A nanobody against a fimbrial protein from Enterobacteriaceae

The surface covered by this nanobody lay across two β-strands of an Enterobacteriaceae fimbrial protein and the loops beside them. Alanines and leucines gave the strands a nonpolar character, while several acidic side chains and a loop bearing asparagine, arginine and glutamate in a row made up the polar part of the site. All structures and outcomes described here came from computational prediction rather than measurement, and real binding may differ.

Target sequence: MGRRQSISRGGLTEAVLLCGALAALPAQADTDVEFSGTLVADPCLVDTDSQEQEIDFGNIVSKTFISHESTAPKDFRIHLLECDVTLGTQVSVAFLGDESLTQPGAFAVSGDAKGIAVRIEDAEGRTVTPNREYVAAELLPGETILTYRARITATDVSEVTEGEFTAVATFALDWE

Starting nanobody: EVQLVESGGGLVQAGGSLRLSCVASGIFIGKRLMAWYRQPPGNERDWVATILRSVPAYADSVKGRFTVSRDNAKNTLYLQMNSLEPEDTATYYCWDDKYDIWGQGTLVTVSS

A model of the two together, with the target as the first chain:
């Protein structure tokens, strides 16, 4: 019963010829699986589309800051999926990154533009300071959505220089 | 009383490595938001790295060279500093967000 299986499978496939380079061609399900992580269940999964987001403010005219401290806000969201409220009832968020030296509570920008920073606010309009943890929401079973707003701010229009800019903020979550 | 105590600073040649330690007492550092800052001589205190749970972030000037980590068994936060440059010369401070407490700092001097 087991005699004939080895001849018809092992010796005649073209994959065997290329696997003269040997272990290199794992054409079958018996591959190694690498595991990493902690043995602590998180209450939710972060939606894949929320894990890396890009907010484009487009072209901002420096004259905007003559009469306004900031641009109009742009909303962004972090979607938490498969939330199990028996594993935790609350989520905290921190946005990690460089704080502006001239605008405390705002994220520093990189690039050619000067005199501006990025300010993140929660849904209630409260400033989310870089590198500080804030309670964001009570978890809802299934899906919980965290809503934030980002603005470009300037406090001294005479120091604003046009140019390209970027700012990077990494978010991190903690659960209660 | 909650305290943070930094150690591991010293004089090192450019290209060298140091590991800073921040030992906490009175709190368990576990998953807390904690950070490293530095103050170069005659300058403002600059952000270096932050960690919350297992998620780190780094200032652009140190990304790829510095690594923040913690050892919960020793209640210690680490900053591994590789490929040190003279511009890394500063007093390095450990900070805890929840209690808003700072260590007293450890001086790192990188000679060219």
């Amino acid at each position: 019963m087991g005699r004939r299986q080895s001849i018809s499978r092992g010796g005649l496939t073209e994959a065997v010829l290329l696997c003269g380079a040997l272990a290199a061609l794992p054409a079958q399900a018996d591959t190694d699986v690498e595991f990493s992580g902690t043995l602590v269940a998180d209450p939710c999964l972060v939606d894949t589309d929320s894990q890396e987001q890009e907010i484009d403010f487009g072209n901002i005219v420096s004259k905007t800051f003559i009469s306004h401290e900031s641009t109009a806000p742009k909303d962004f969201r972090i979607h938490l999926l498969e939330c199990d409220v028996t594993l935790g009832t609350q989520v905290s968020v921190a946005f990690l990154g460089d704080e502006s030296l001239t605008q405390p509570g705002a994220f520093a920008v990189s690039g050619d533009a000067k005199g501006i920073a990025v300010r993140i606010e929660d849904a209630e309009g409260r400033t989310v300071t870089p590198n500080r943890e804030y309670v964001a929401a009570e978890l809802l079973p299934g899906e919980t959505i965290l809503t934030y707003r980002a603005r470009i701010t300037a406090t001294d229009v005479s120091e604003v220089t046009e140019g390209e800019f970027t700012a990077v903020a990494t978010f991190a979550l903690d659960w209660e | 009383e909650v305290q943070l105590v930094e150690s591991g600073g010293g004089l090192v040649q450019a290209g060298g490595s140091l590991r800073l330690s921040c030992v906490a007492s009175g709190i368990f550092i576990g998953k807390r938001l904690m950070a490293w800052y530095r103050q170069p001589p005659g300058n403002e205190r600059d952000w270096v790295a932050t960690i919350l749970r297992s998620v780190p972030a780094y200032a652009d000037s140190v990304k790829g060279r510095f690594t923040v980590s913690r050892d919960n068994a020793k209640n210690t936060l680490y900053l591994q500093m590789n490929s040190l440059e003279p511009e890394d010369t500063a007093t390095y401070y450990c900070w805890d967000d929840k209690y808003d407490i700072w260590g007293q700092g450890t001086l790192v001097t990188v000679s060219s």

Residues are numbered sequentially along each chain, not by an antibody scheme. In the starting model, the binder's Lys31 in CDR1 and Arg53 in CDR2 converged on the target's Asp174. Leu52, Val55 and Ala57 of CDR2 lay against the strands, and framework Trp47 rested on target Gly97, Asp98 and Asn131. The target loop of Asn131, Arg132 and Glu133 was met by the binder's Leu33, Thr50, Trp95 and Asp97. This design served as the initial running best.

1. The first variant had arginine in place of Lys31 in CDR1 and asparagine in place of Asp97 in CDR3, and it was expected to be a weaker binder. Arg31 kept the salt bridge to target Asp174, but lost the lysine's packing against that residue and its hydrogen bond to the backbone of target Trp175. Asn97 still hydrogen-bonded to the backbone of target Glu133, but the neutral amide neither paired with nor lay against target Arg132. Elsewhere, the binder's Thr50 let go of target Asn131, while its Tyr37 and Trp47 picked up target Glu99. The missing salt bridge was a plausible cost, although the two mutations could not be judged separately. Neither was kept.

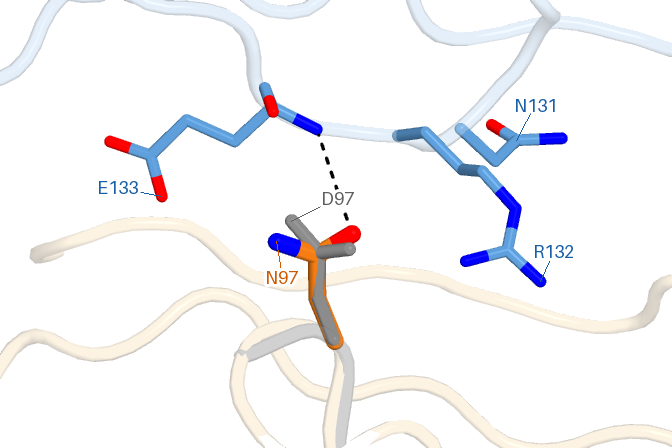
Asparagine in place of Asp97 beside target Asn131, Arg132 and Glu133, with the old binder laid onto the new pose, the old side chain gray, the new one orange and the target's residues blue. Each close-up shows one of several predicted models, with close polar atoms joined by dashes; the description keeps to bonds found in a majority of the models.

2. Glycine in place of Arg53, in CDR2, was predicted to destabilize the complex. The arginine had formed salt bridges with two target carboxylates, Asp42 and Asp174, and had also leaned against the latter. Glycine made no lasting contact with the target. The simplest reading was that this acidic corner had lost a well-placed positive charge, and the starting design remained the running best.

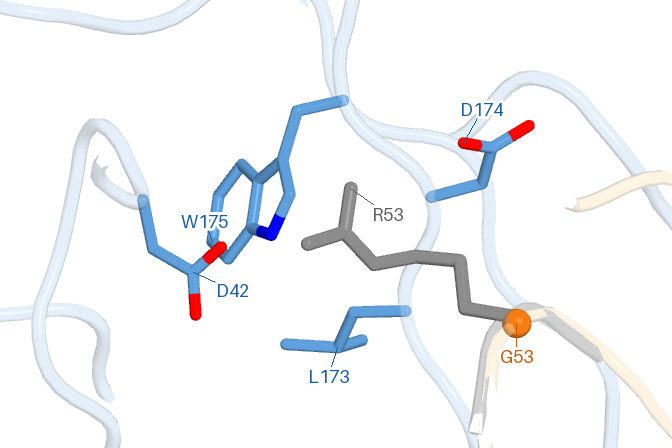
Glycine in place of Arg53, with target Asp42, Leu173, Asp174 and Trp175.

3. Arginine in place of Lys31, together with phenylalanine in place of Leu52 in CDR2, was expected to give a stronger binder. Arg31 both paired with and lay against target Asp174, though the hydrogen bond to the target's Trp175 backbone was gone. Phe52 retained the leucine's contacts with target Glu133, Ala172 and Asp174 and extended them to Ala94 and Leu173. Small residues such as alanine can leave room for a flat ring, so the phenylalanine may have covered the strands more fully. The credit nevertheless belonged to the pair, and both mutations were carried forward in the new running best.

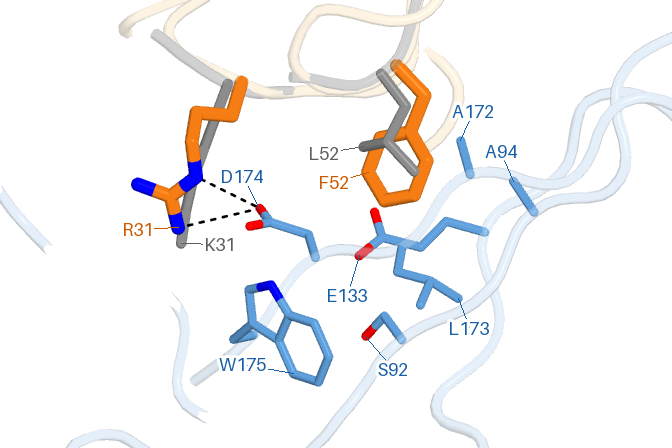
Phenylalanine in place of Leu52 and arginine in place of Lys31, with target Ser92, Ala94, Glu133 and Ala172 through Trp175.

4. Putting glutamine in place of the new Arg31 was expected to hurt. Where arginine had made a salt bridge and close contact with target Asp174, glutamine only grazed it. Glutamine is fairly long and polar but carries no charge, which suggested that polarity alone was not enough opposite this carboxylate. Arg31 stayed.

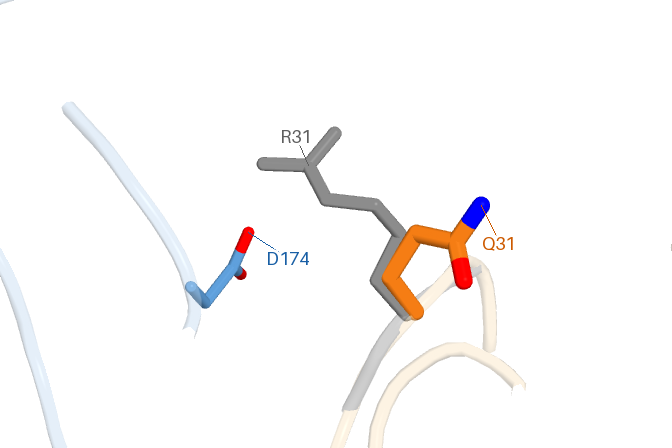
Glutamine in place of Arg31 near target Asp174, with the old binder superimposed on the new pose.

5. A variant with isoleucine in place of Leu33 in CDR1 and valine in place of Phe52 was expected to be a far weaker binder. It could not be placed reliably on the target, so there were no new contacts to read. In the running best, Leu33 had lain along target Asn131, Arg132 and Glu133, and Phe52 had reached across both strands. The replacements were still hydrophobic, but both branch close to the backbone and valine is much shorter than phenylalanine, so shape and reach may have been lacking. The pair was dropped.

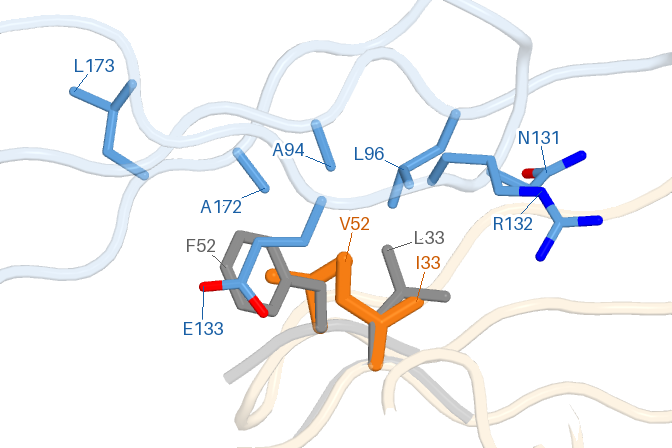
Valine in place of Phe52 and isoleucine in place of Leu33, laid onto the earlier design's pose, with target Ala94, Leu96, Asn131 through Glu133, Ala172 and Leu173.

6. Serine in place of Thr50 in CDR2, combined with arginine in place of Asp97, was predicted to be strongly deleterious. No trustworthy arrangement of the complex emerged, leaving only the old contacts as a guide. Thr50 had touched target Leu96 and Asn131 and hydrogen-bonded to the latter, and serine kept its hydroxyl but lacked its methyl group. Asp97 had paired with target Arg132, so an arginine there would have set two positive charges face to face. The charge reversal looked the harsher change, but it was not tested alone, and neither mutation was retained.

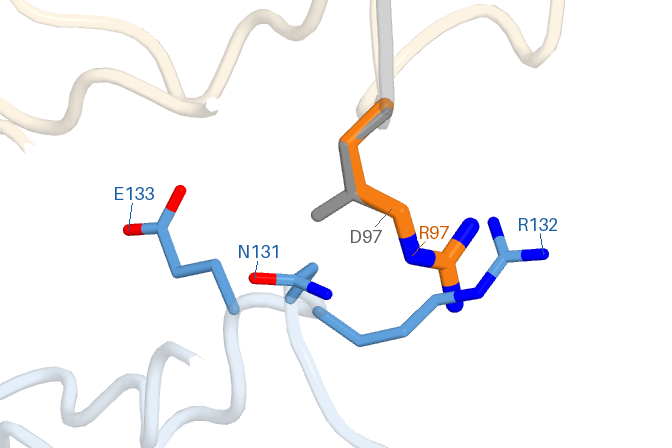
Arginine in place of Asp97, overlaid on the earlier design's pose beside target Asn131, Arg132 and Glu133.

7. With leucine in place of Phe52 and tyrosine in place of Asp97, the complex was predicted to be greatly destabilized. The binder's position became uncertain. Leucine had been accommodated at position 52 in the starting design, though without reaching target Ala94 or Leu173. Tyrosine removed the charge that had paired with target Arg132 and added a bulky ring beside that loop. Disturbing both parts of the interface at once may have been too much, and the running best was unchanged.

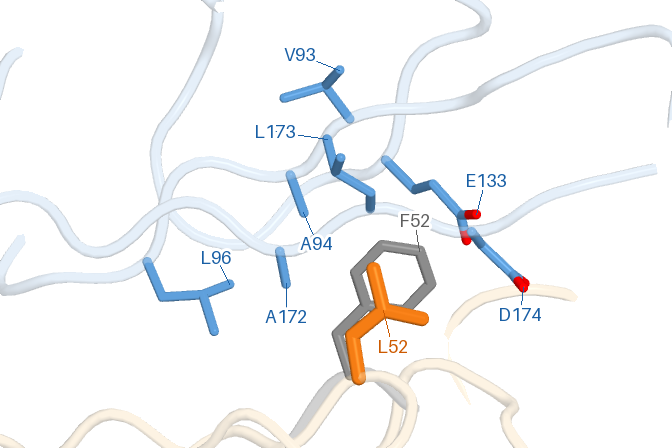
Leucine in place of Phe52, with target Val93, Ala94, Leu96, Glu133 and Ala172 through Asp174.

8. Leucine in place of Tyr99, in CDR3, was predicted to be neutral. Neither side chain made a persistent contact with the target, which probably explained why exchanging an aromatic ring for an aliphatic group mattered so little. The binder kept Tyr99.

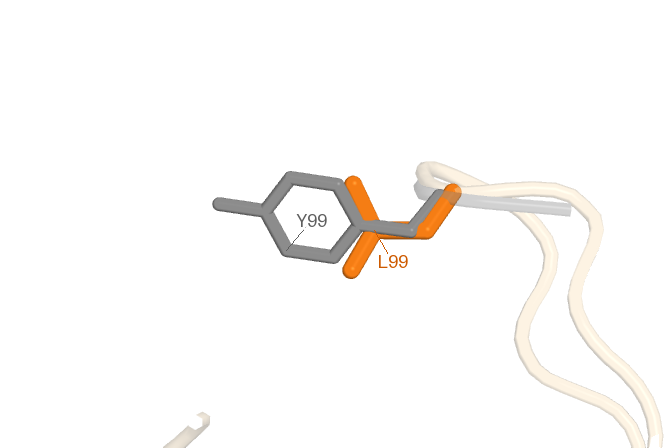
Leucine in place of Tyr99, with no target residue near enough to be drawn.

9. Histidines in place of both Leu33 and Thr50 were expected to hurt badly. The prediction gave no dependable placement for this variant. Both original side chains had met target Asn131, with Leu33 continuing along the loop and Thr50 also touching target Leu96. Two rigid, polar rings may have crowded that shared space, while giving up the leucine's nonpolar surface and the threonine's hydrogen bond. Their separate effects were unknown, and both were discarded.

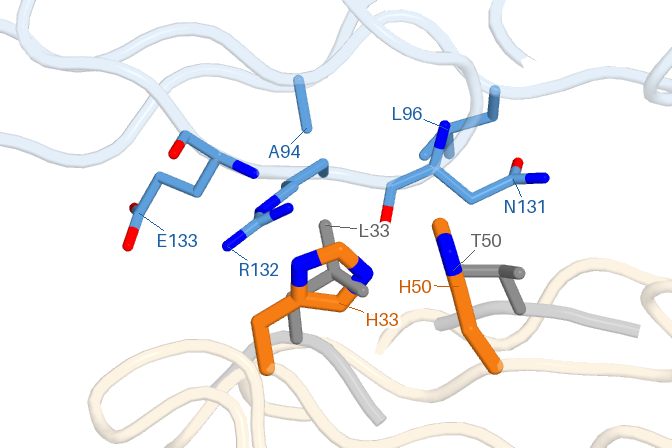
Histidines in place of Leu33 and Thr50, with target Ala94, Leu96, Asn131, Arg132 and Glu133.

10. Tryptophan in place of Phe52 and serine in place of Ala57, both in CDR2, produced what was expected to be a much weaker binder. How it would sit on the target was unresolved. The larger indole may not have fitted where the phenyl ring had lain, among target Ala94, Glu133 and Ala172 through Asp174. Equally, serine brought a hydroxyl to a position that had made a nonpolar contact with target Leu96. Either mutation could have been responsible, and neither was carried forward.

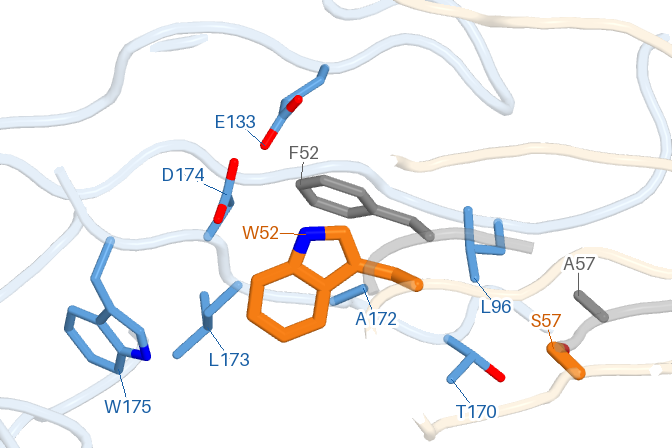
Tryptophan in place of Phe52 and serine in place of Ala57, with target Leu96, Glu133, Thr170 and Ala172 through Trp175.

11. Proline in place of Ala57, along with arginine in place of Asp97, was predicted to destabilize the complex severely. The modelled interface was too uncertain to interpret. Proline restricts the backbone and lacks an amide hydrogen, so it could have distorted the stretch of CDR2 facing target Leu96. Arginine again took away the binder's acidic partner for target Arg132. Every variant lacking Asp97 had fared worse, which pointed to a role for that salt bridge, although each had also carried a second mutation. The running best stood.

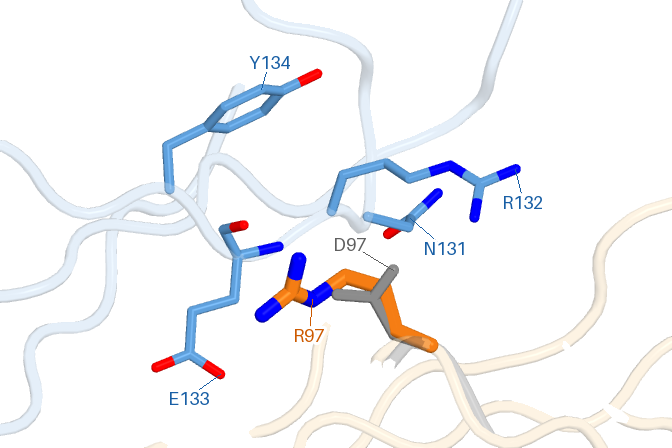
Arginine in place of Asp97, laid onto the earlier design's pose with target Asn131, Arg132, Glu133 and Tyr134.

12. On its own, tyrosine in place of Arg31 was predicted to be highly deleterious. The salt bridge and packing with target Asp174 disappeared, and the ring found no stable partner. New contacts appeared elsewhere, from the binder's Tyr37 and Trp47 to target Glu99 and from the backbone of its Asp60 to target Asp98, but they evidently did not compensate. Taken with the glutamine variant, this argued for a positive charge at position 31, and the arginine was retained.

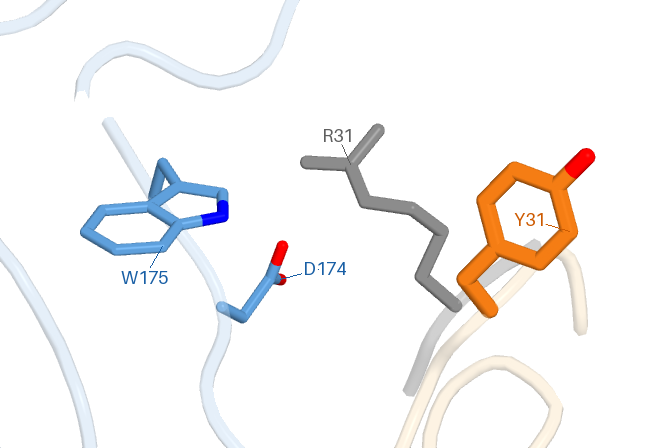
Tyrosine in place of Arg31, with target Asp174 and Trp175.

13. Asparagine in place of Phe52 was expected to make a far weaker binder. The variant had no well-defined position on the target, and this time a single mutation was responsible. A small polar amide was presumably a poor substitute for a broad nonpolar ring over target Ala94, Ala172 and Leu173. This was the most direct evidence that position 52 mattered, and the phenylalanine stayed.

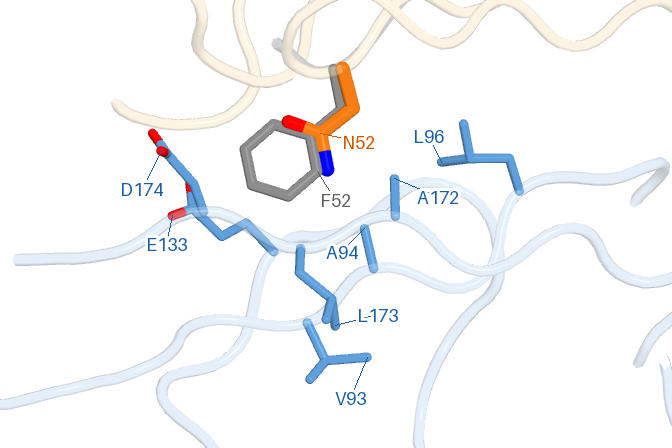
Asparagine in place of Phe52, superimposed on the earlier design's pose with target Val93, Ala94, Leu96, Glu133 and Ala172 through Asp174.

14. Alanine in place of Pro56, in CDR2, was predicted to be beneficial. Proline and alanine alike only brushed target Leu96, so the contacts did not explain the gain. Releasing the proline's constraint might have eased the backbone between the binder's Val55 and Ala57, both of which rested on the target, but that was conjecture. Ala56 joined Arg31 and Phe52 in the running best.

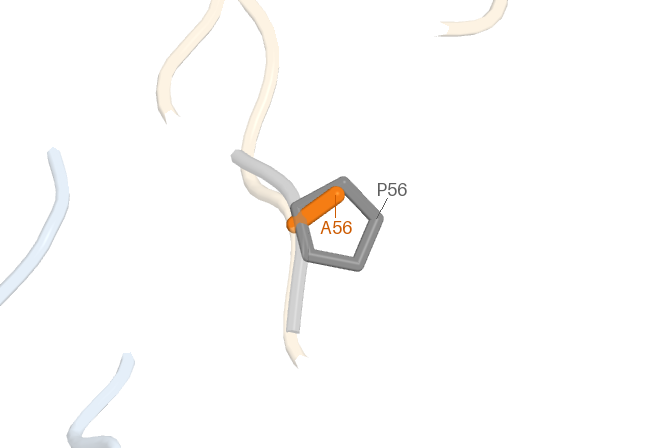
Alanine in place of Pro56, with no target residue close enough to be shown.

15. The combination of asparagine in place of Thr50 and leucine in place of Phe52 was expected to hurt greatly. No reliable binding geometry was obtained. Asparagine can form hydrogen bonds, but its shape may not have reproduced the threonine's fit against target Leu96 and Asn131, and leucine probably gave up some coverage of the strands. Because leucine had been workable in the starting design, some suspicion fell on Asn50, though no variant isolated it. Both mutations were left behind.

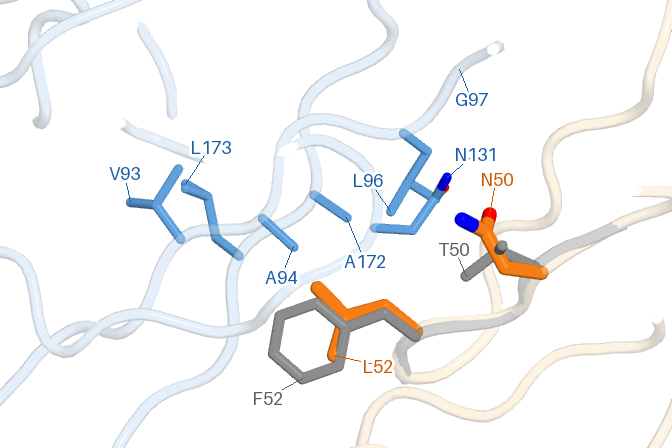
Leucine in place of Phe52 and asparagine in place of Thr50, overlaid on the earlier design's pose with target Val93, Ala94, Leu96, Gly97, Asn131, Ala172 and Leu173.

The best design overall was variant 14, with arginine in place of Lys31, phenylalanine in place of Leu52 and alanine in place of Pro56. Its interface was modelled with confidence, and it was expected to be a far stronger binder than the starting nanobody.

Final nanobody: EVQLVESGGGLVQAGGSLRLSCVASGIFIGRRLMAWYRQPPGNERDWVATIFRSVAAYADSVKGRFTVSRDNAKNTLYLQMNSLEPEDTATYYCWDDKYDIWGQGTLVTVSS

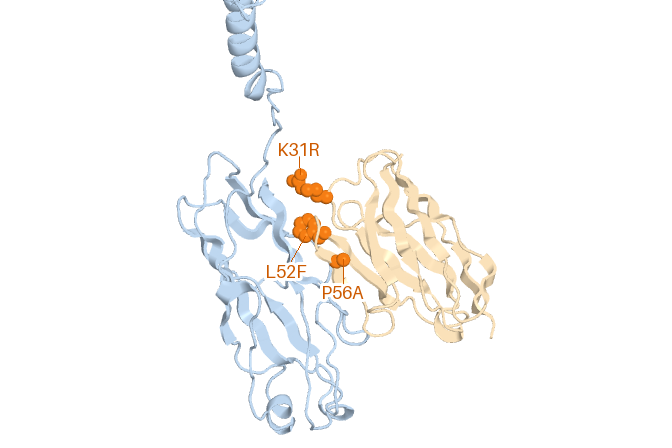
The whole final complex, with the target pale blue, the binder pale orange and the side chains that differ from the start as orange spheres.

For this target, the predictions favored a binder with a nonpolar center and complementary charges beside it. Positive side chains at binder positions 31 and 53 suited target Asp174, with Arg53 also reaching Asp42, and removing either charge was predicted to weaken binding. Phenylalanine at binder position 52 suited the patch around target Ala94 and Ala172. Asparagine there was strongly disfavored, as were the double mutants containing valine, leucine or tryptophan. Alanine was preferred to proline at binder position 56, for no reason visible in the contacts, while position 99 accepted tyrosine or leucine equally.

Against the target's Asn131 to Glu133 loop, the favored binder kept a nonpolar Leu33, a small hydrogen-bonding Thr50 and an acidic Asp97, with a compact Ala57 nearby on target Leu96. The evidence for these four came only from paired mutations, and the binder's Trp47, Val55 and Trp95 supplied packing that was never tested. The predictions argued against neutralizing or reversing the paired charges, against making the center polar and, more tentatively, against changing the size or branching of the side chains that fitted the strands and the loop.